User: The target is an AlpA family phage regulatory protein from Balneolaceae.

Target sequence: MSNLNIIRIQDLADRLSVSRQTIWRLSKTDPNFPPKVRLTGQCVGFREQQVESWLESKTEAETEEVAA

Starting antibody Fv, each chain numbered sequentially: VH: EVQLVESGGGLVQPGGSLRLSCAASGFTIGSYIMHWVRQAPGKGLEWIGEIDSGYSKINVHEKFKDRFTISVDKAKNSAYLQMNSLRAEDTAVYYCTRGPGKDLDDPGFLVWGQGTLVTVSS VL: DIQLTQSPSSLSASVGDRVTITCRASESIIEIGVNALQWYQQKPGKAPKLLIYAASSLQSGVPSRFSGSGSGTDFTLTISSLQPEDFATYYCQQDKSETTFGQGTKLEIK

Modelled complex:
């Protein structure tokens, strides 16, 4: 069963210990960054499962960059 | 349509206080991080601090923390910079600018006010 | 604070010239694989205007003669063919941590 939880943009920023500016920048430049989900004009965020998948791919990419 | 207008600048004596206002129109200020940036005449840009009133978070640069405070009045759709114990080196144009919103609708630092001049001189 | 040092502090150039401006950060400003580095243009009496975000991404509405490059600590803004409206002061800015700006590079007509 897919995870139906929505992570709000500021909550994602807090979990990653980054600013909303960094989340915006990721959303524009990282092709694997999760797409926004807008349930209402005021309820915007990301699907938790897509965030988890993105973090897994990003963790591996960061490890490779450091090793190189 | 989206605008920021600073006001409250002027001439003040060293040791004095001044409150700058940043009136927002075309958007709800509580949905964005708001920043204050200053620029001394002929000098570069210097970040002062930010406020995210939607999440009750304030961050003022350590250089200013004991003299400057940042606040928002959501009912007036305005941000404020309270400056105390002013010094000659605080003479600058003070800008407010809009940071990222809750829904990632712009990059931040696109929308700036026109600036308000503060002159600290005896 | 992460210090940004721009070079040169000023330069003179002619319309049509290719101009490069550098920005060096005191430590890496990569955050989750993306450079937290922006470039701004400022004309006298005006607020700064965003040109480049994430080191190399061109902001909407900015002419393609502007480009950004670099990663980590060393960054470059390039204007490929200088136009009369490009004479201004240019700032780099980082927001990996608390925002800081470079000291600025004033670009003057020769």
């Amino acid at each position: 069963m897919s995870n139906l939880n929505i992570i709000r943009i500021q909550d994602l920023a807090d979990r990653l210990s980054v600013s909303r500016q960094t989340i915006w920048r990721l959303s524009k430049t990282d092709p694997n960054f999760p797409p926004k989900v807008r349930l209402t004009g005021q309820c915007v965020g990301f699907r938790e499962q897509q965030v988890e998948s993105w973090l897994e791919s990003k963790t591996e990419a960061e490890t490779e960059e450091v090793a190189a | 349509e989206v605008q920021l207008v600073e006001s409250g600048g002027g001439l003040v004596q060293p040791g004095g206080s001044l409150r700058l206002s940043c009136a927002a129109s075309g958007f709800t200020i509580g949905s964005y991080i708001m920043h204050w940036v200053r620029q001394a005449p002929g000098k570069g840009l210097e970040w002062i601090g930010e406020i995210d009133s939607g999440y009750s978070k304030i961050n003022v640069h350590e250089k200013f923390k004991d003299r400057f405070t940042i606040s928002v009045d959501k009912a007036k759709n305005s941000a404020y910079l309270q400056m105390n114990s002013l010094r000659a080196e605080d003479t600058a144009v003070y800008y407010c600018t809009r940071g990222p919103g809750k829904d990632l609708d712009d990059p931040g630092f696109l929308v700036w006010g026109q600036g308000t001049l503060v002159t600290v001189s005896s | 604070d992460i210090q940004l040092t721009q070079s040169p502090s000023s330069l003179s150039a002619s319309v049509g010239d290719r101009v490069t401006i550098t920005c060096r950060a005191s430590e890496s400003i990569i955050e989750i694989g993306v450079n937290a580095l922006q470039w701004y243009q400022q004309k006298p009496g005006k607020a700064p205007k965003l040109l480049i975000y994430a080191a190399s991404s061109l902001q909407s509405g900015v002419p393609s003669r502007f480009s950004g490059s670099g990663s980590g600590t060393d960054f470059t803004l390039t204007i490929s063919s200088l136009q009369p409206e490009d004479f201004a002061t240019y700032y780099c800015q980082q927001d990996k941590s608390e925002t800081t700006f470079g000291q600025g590079t004033k670009l003057e007509i020769k």

Advisor: All structures and binding effects here are computed, with no experimental measurements behind them.

User: The first variant combines VH G101W and K102E with VL V34Q and Y53M. VH Gly101's backbone hydrogen-bonds to target Arg20, and Lys102 grazes target Ile9 and Arg20. VL Val34 packs against target Arg25 and Leu26, and Tyr53 against target Trp24 and Lys28. Is it worth synthesizing for tighter binding?

Advisor: No, it is predicted to bind worse, and no reliable pose emerges. A polar glutamine may suit Leu26 poorly, but any of the mutations could be responsible.

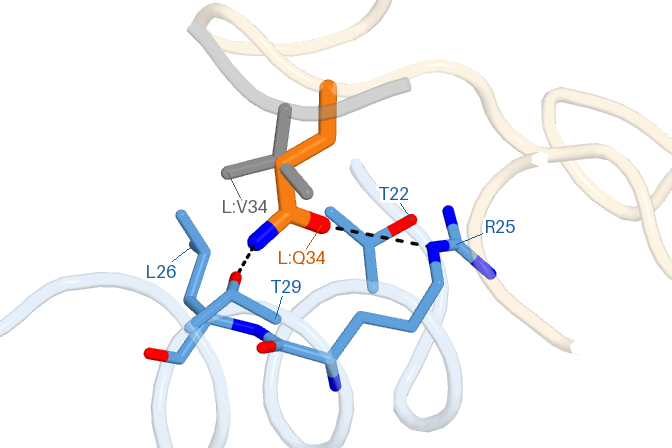
VL V34Q near target Arg25 and Leu26, with the old side chain gray, the new one orange and target residues blue. Throughout, dashed lines are the polar contacts of just the one model drawn; only those that persist from model to model count as bonds in the text.

User: Do VH Y55K with VL E31L and S57D make a better or worse binder? VH Tyr55 rests on target Gln10. VL Glu31 packs against target Val18 and Thr22, hydrogen-bonding to the latter, while Ser57 brushes target Thr29.

Advisor: A much worse one, by prediction, with no dependable pose. Leucine cannot make the glutamate's hydrogen bond, which may contribute.

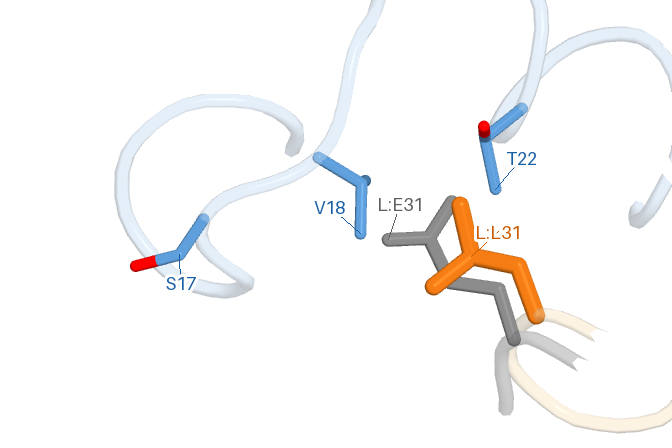
VL E31L beside target Ser17, Val18 and Thr22.

User: Where does VH G101D plus K102W stand against the template? These replace the glycine bonded to target Arg20 and its lightly touching neighbor.

Advisor: Behind it in predicted binding. VH Asp101 finds no stable partner, and Trp102 only skims the target. Backbone hydrogen bonds from VH Pro100 to target Arg20 and VH Pro107 to target Gln21 also disappear, suggesting that CDR-H3 shifts.

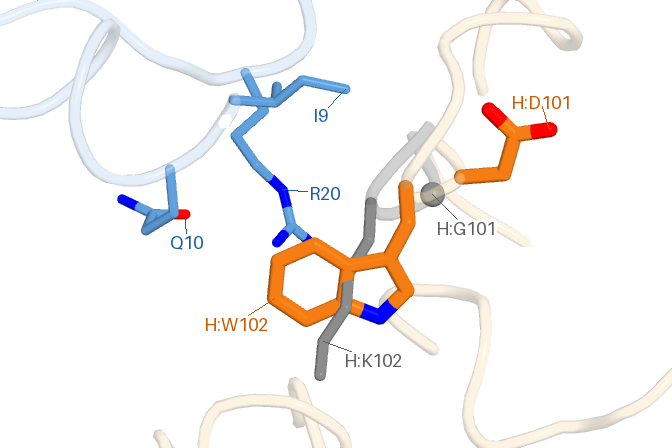
VH G101D and K102W near target Ile9, Gln10 and Arg20.

User: How does VH Y55F with VL V34P fare? The tyrosine touches target Gln10, and the valine target Arg25 and Leu26.

Advisor: It is predicted to fare far worse, and its placement is uncertain. Phenylalanine removes only a hydroxyl, so proline distorting CDR-L1 is the likelier cause, though neither is tried alone.

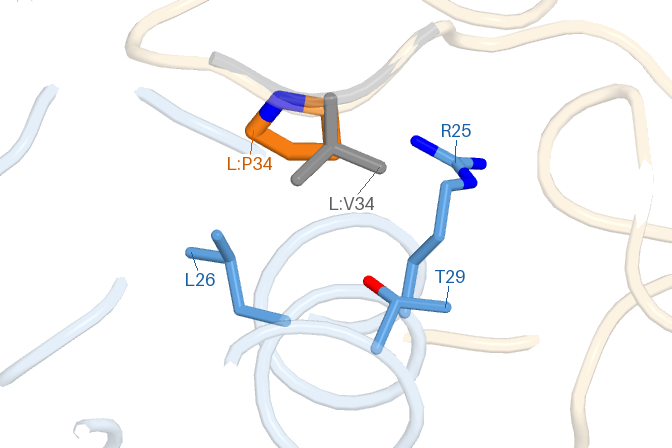
VL V34P, laid onto the template's pose, near target Arg25, Leu26 and Thr29.

User: Is VH K57Y, D106I and P107M with VL E31W an upgrade? VH Lys57 forms a salt bridge with target Asp14. The backbones of VH Asp106 and Pro107 bond to target Trp24 and Gln21 respectively, and the proline packs on Trp24. VL Glu31 bonds to target Thr22.

Advisor: No, it is a large predicted downgrade, without a trustworthy pose. Giving up charged side chains that have polar partners plausibly hurts.

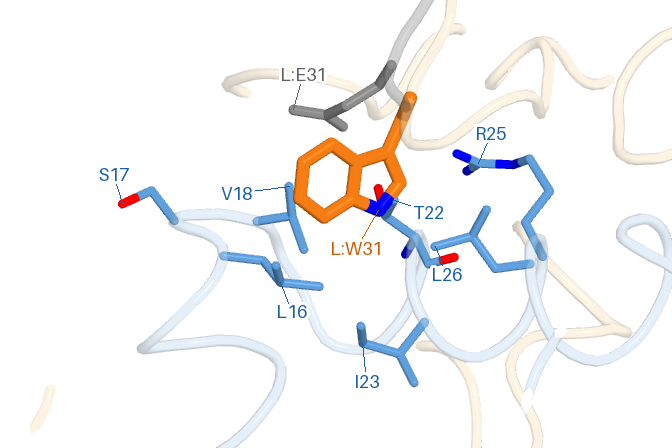
VL E31W, laid onto the template's pose, near target Val18 and Thr22.

User: Is VH Y32D, P100D and K102I with VL N35Q worth making? VH Pro100 packs against target Arg20 and Gln21, its backbone bonding to Arg20. VH Tyr32 and Lys102 graze that arginine, and VL Asn35 grazes target Arg25.

Advisor: No, predicted binding is weaker, and the pose is unresolved. Adding acids near Arg20 looks attractive, but may not repay the loss of proline's packing and rigidity.

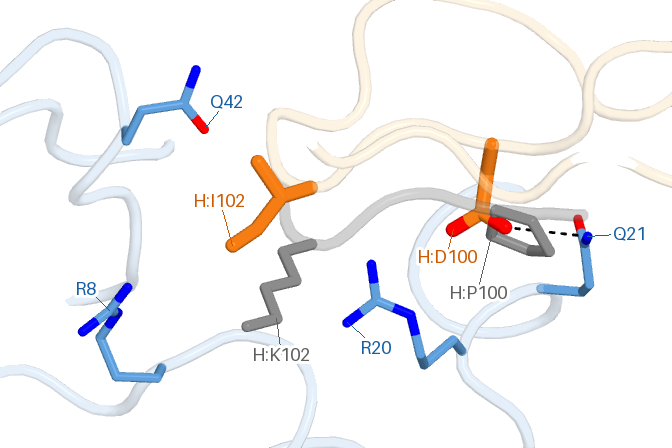
VH P100D and K102I near target Arg20, Gln21 and Gln42.

User: Do VH K57G, D103L and L104P improve or weaken the binder? Lys57 pairs with target Asp14. VH Asp103 pairs with target Arg38, touches Val44 and bonds to Lys36 through backbone. VH Leu104 packs against target Ile9, Ile23 and Trp24.

Advisor: They are predicted to weaken it greatly, leaving no credible pose. Glycine and leucine cannot form the salt bridges, and proline shortens a hydrophobic anchor, so several losses may add up.

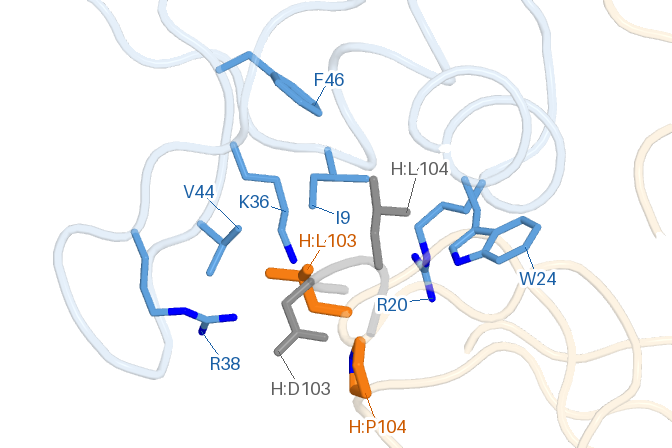
VH D103L and L104P, laid onto the template's pose, near target Ile9, Trp24 and Arg38.

User: Where does VH L104P and P107K with VL I32D and A36G rank? Both VH residues touch target Trp24. VL Ile32 sits against target Leu16, Leu26, Trp54 and Lys58, while VL Ala36 just reaches target Arg25.

Advisor: Far behind the template in the predictions, with no settled pose. One likely cost is placing aspartate against a mostly hydrophobic patch.

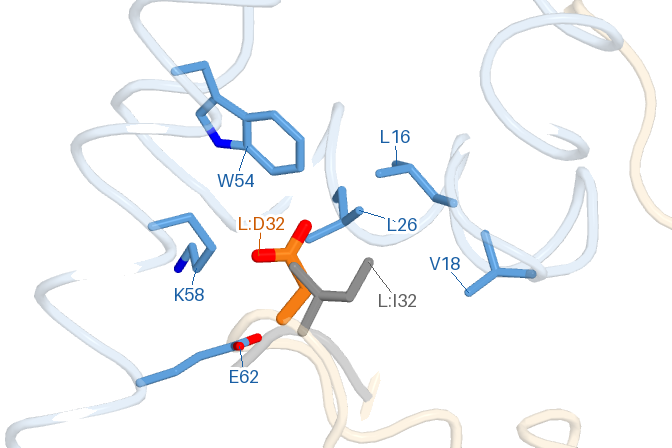
VL I32D, laid onto the template's pose, near target Leu16, Leu26 and Trp54.

User: How do VH K102P, L104P, P107K and G108F fare together? Leu104 and Pro107 pack on target Trp24, while VH Lys102 and Gly108 lightly touch target Arg20 and Gln21 respectively.

Advisor: Worse, according to the predictions. VH Phe108 packs on target Gln21 and Trp24, VH Pro104 lies against target Ile9, Lys36 and Phe46, and VH Asp103 and Asp105 gain salt bridges. However, VH Lys107 has no steady partner, and VL Ile32 loses target Lys58. The contacts alone do not explain the decline.

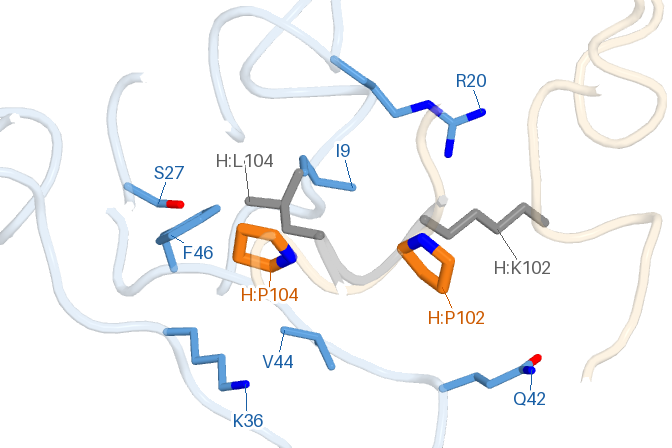
VH K102P and L104P near target Ile9, Lys36, Val44 and Phe46.

User: Is VH Y55L plus D106M an upgrade? Tyr55 contacts target Gln10, and VH Asp106's backbone bonds to target Trp24.

Advisor: No, it is a predicted downgrade. Both contacts survive, but VH Pro107 loses its backbone bond to target Gln21. Removing an acid near this basic surface may matter, though the contacts give no clear answer.

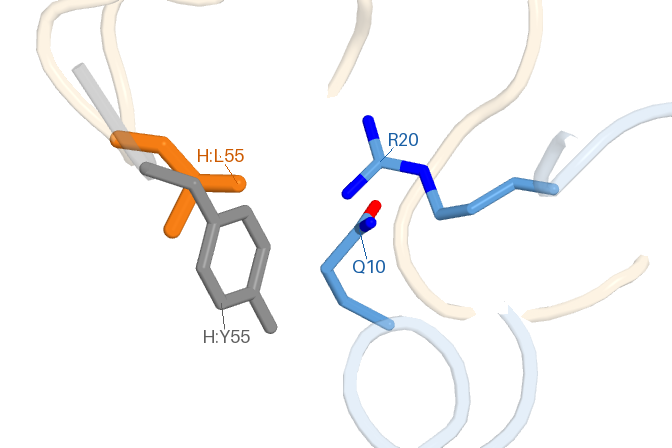
VH Y55L near target Gln10 and Arg20.

User: Is VH G108P with VL I32W and D95E worth synthesizing? VH Gly108 skims target Gln21. VL Ile32 occupies the target's Leu16, Leu26 and Trp54 patch, and VL Asp95 touches target Gln21 and pairs with Arg25.

Advisor: Yes, it is predicted to bind better and becomes the template. VL Trp32 reaches target Leu55 and hydrogen-bonds to Leu16's backbone. VL Glu95 keeps the salt bridge and adds a hydrogen bond to Gln21. VH Pro108 packs on target Gln21 and Trp24, and VH Asp105 pairs with target Lys36. Fuller packing and longer polar reach probably outweigh the loss of VH Pro107's backbone bond, but the credit cannot be divided.

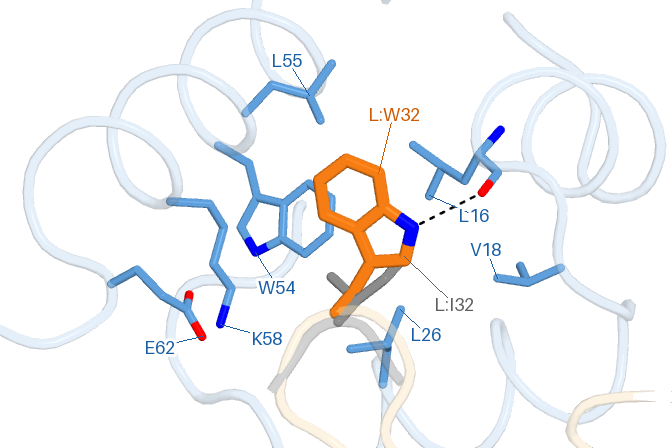
VL I32W among target Leu16, Leu26, Trp54 and Leu55.

User: Do VH K57N and VL A54E give a better or worse binder? VH Lys57 lies near target Asp14, and VL Ala54 packs against target Arg25.

Advisor: A far worse one is predicted, with no convincing pose. Glutamate complements arginine in charge, but may not fit where alanine sits. Asparagine also removes the positive charge facing Asp14.

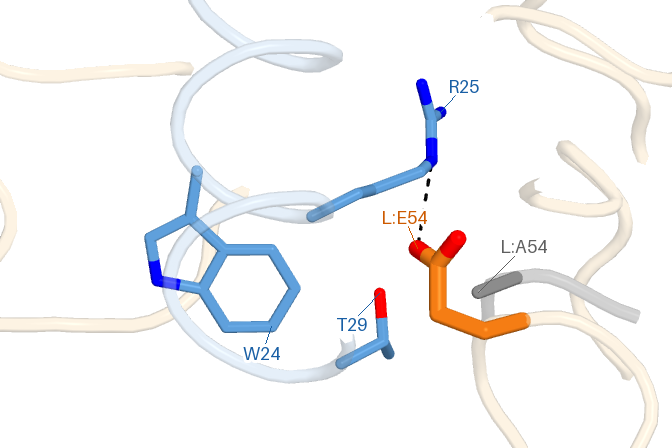
VL A54E near target Trp24, Arg25 and Thr29.

User: Where does VH K102P with VL E98Y stand? VH Lys102 grazes target Ile9, Arg20 and Val44, while VL Glu98 has no stable contact.

Advisor: Ahead in predicted binding, so both mutations join the template. VH Pro102 packs on target Gln42 and forms a backbone-to-backbone hydrogen bond with Val44. VH Leu104 gains backbone bonds to target Trp24 and Lys28, though VH Gly101 loses its bond to target Arg20. Proline may settle the loop against the target's strand. VL Tyr98 makes no steady contact, but could help indirectly.

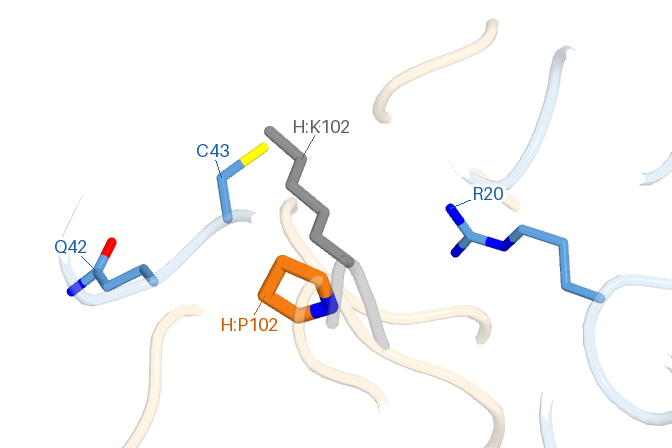
VH K102P near target Arg20, Gln42 and Cys43.

User: How does VH Y55E, K57R and F109N with VL T99S fare? VH Tyr55 packs on target Gln10, and VH Lys57 now only brushes target Gln10 and Asp14. VH Phe109 grazes target Gln21, and VL Thr99 has no lasting contact.

Advisor: It is predicted to fare better and becomes the template. VH Arg57 forms a salt bridge with Asp14 and packs on Gln10, as does VH Glu55. VH Asn109 and VL Ser99 have no steady partners, and VH Leu104 loses packing on target Trp24 and Val44. Arginine's restored charge pairing is a plausible, though not isolated, explanation.

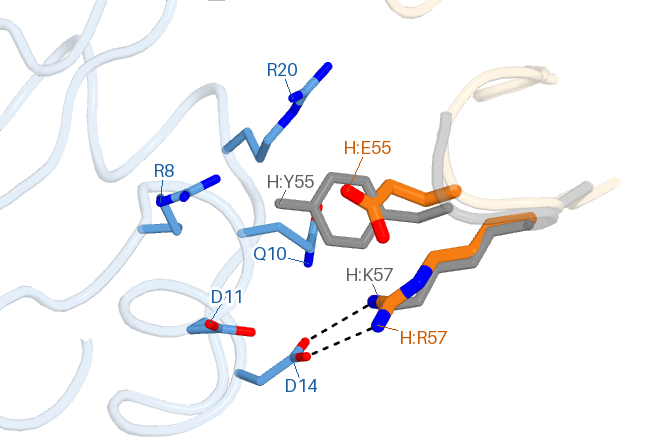
VH Y55E and K57R near target Gln10, Asp14 and Arg20.

User: Is VH D52N and D103Y with VL W32L an upgrade? VH Asp52 and Asp103 pair with target Arg20 and Arg38 respectively, and VL Trp32 covers the target's hydrophobic patch.

Advisor: No, the predictions make it a downgrade. VH Asn52 bonds to target Gln10 and VH Tyr103 contacts target Lys36 and Gln42, but the salt bridges are gone. VL Leu32 keeps target Leu16 and Leu26 while losing Trp54, Leu55 and the hydrogen bond to Leu16. Poorer charge pairing and coverage probably both contribute.

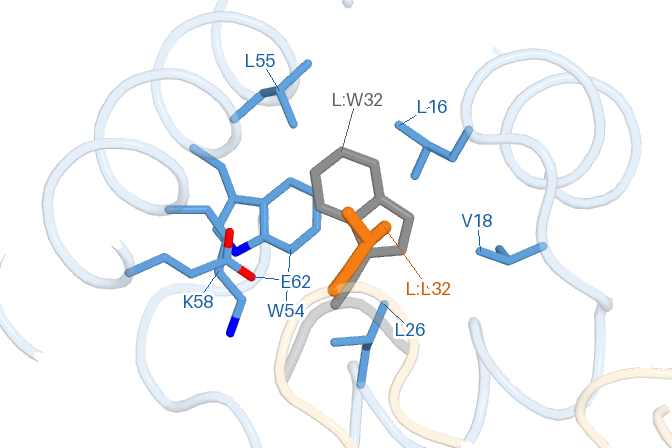
VL W32L among target Leu16, Val18, Leu26 and Trp54.

User: Is VH G101Q, P102H and D103M with VL E31M worth making? These VH residues meet target Arg20, Gln42 and Arg38 respectively, and VL Glu31 bonds to target Thr22.

Advisor: No, it is expected to bind much worse, and no reliable pose is found. The methionines cannot reproduce the acids' polar contacts, and replacing glycine and proline may reshape CDR-H3.

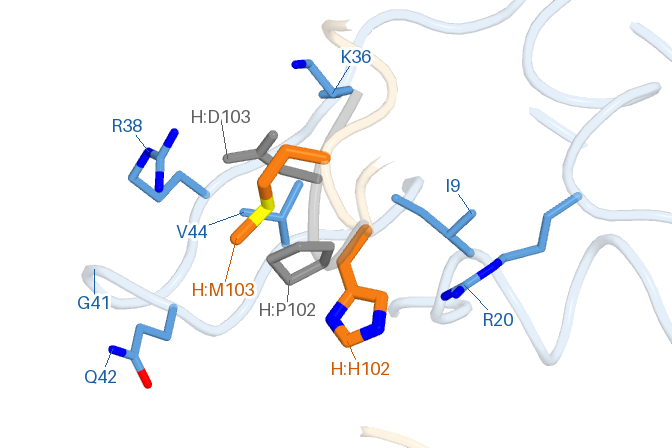
VH P102H and D103M near target Arg38, Gln42 and Val44.

User: Do VH D52G, R57S and G99S with VL Y53W make a better or worse binder? VH Asp52 and Arg57 pair with target Arg20 and Asp14, VH Gly99 has no stable contact, and VL Tyr53 packs on target Trp24 and Lys28.

Advisor: A worse one, as modelled. VL Trp53 extends to target Thr29 and VH Ser99 grazes target Arg20 and Gln21, but VH Gly52 and Ser57 make no steady contact. The extra packing probably cannot replace the lost salt bridges.

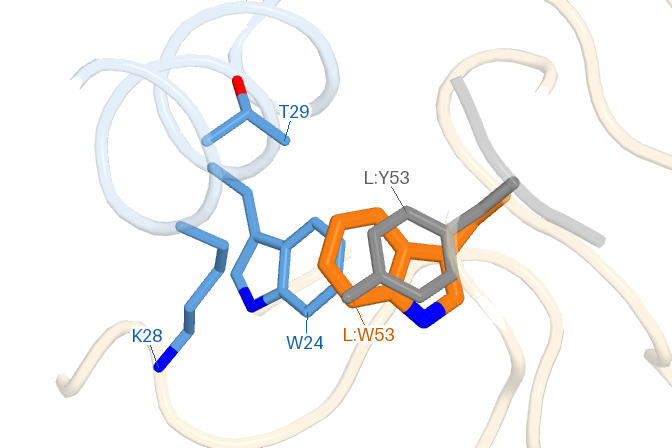
VL Y53W beside target Trp24, Lys28 and Thr29.

User: Which design is best overall?

Advisor: The template carrying VH Y55E, K57R, K102P, G108P and F109N with VL I32W, D95E, E98Y and T99S. It is predicted to bind far better than the start, with a confidently modelled interface.

Final sequence: VH: EVQLVESGGGLVQPGGSLRLSCAASGFTIGSYIMHWVRQAPGKGLEWIGEIDSGESRINVHEKFKDRFTISVDKAKNSAYLQMNSLRAEDTAVYYCTRGPGPDLDDPPNLVWGQGTLVTVSS VL: DIQLTQSPSSLSASVGDRVTITCRASESIIEWGVNALQWYQQKPGKAPKLLIYAASSLQSGVPSRFSGSGSGTDFTLTISSLQPEDFATYYCQQEKSYSTFGQGTKLEIK

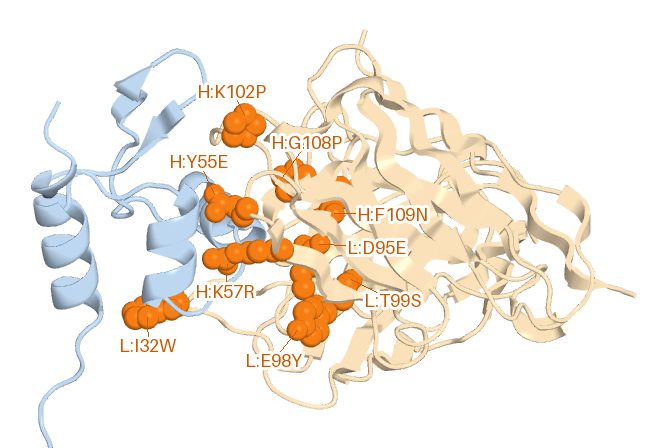
The final complex, with the target pale blue, the binder pale orange and side chains that differ from the start as orange spheres.

User: What does this target want from a binder?

Advisor: The predictions favor acids facing its basic residues: VH Asp52 at target Arg20, VH Asp103 and Asp105 around target Arg38 and Lys36, and VL Glu95 at target Arg25. Target Asp14 suits a positive partner such as VH Arg57, and target Thr22 a hydrogen-bonding one such as VL Glu31.

They also favor a large aromatic at VL 32 against target Leu16, Leu26, Trp54 and Leu55, compact nonpolar residues at VL 34 and 54, and leucine at VH 104 against target Ile9 and Phe46. Prolines at VH 100, 102, 107 and 108 supply packing and probably hold CDR-H3 in shape.

They disfavor neutralizing the paired charges, putting charge into the hydrophobic patch, enlarging VH Gly101, and placing proline at VH 104 or VL 34. Since every variant combines mutations, these position-by-position preferences remain inferences.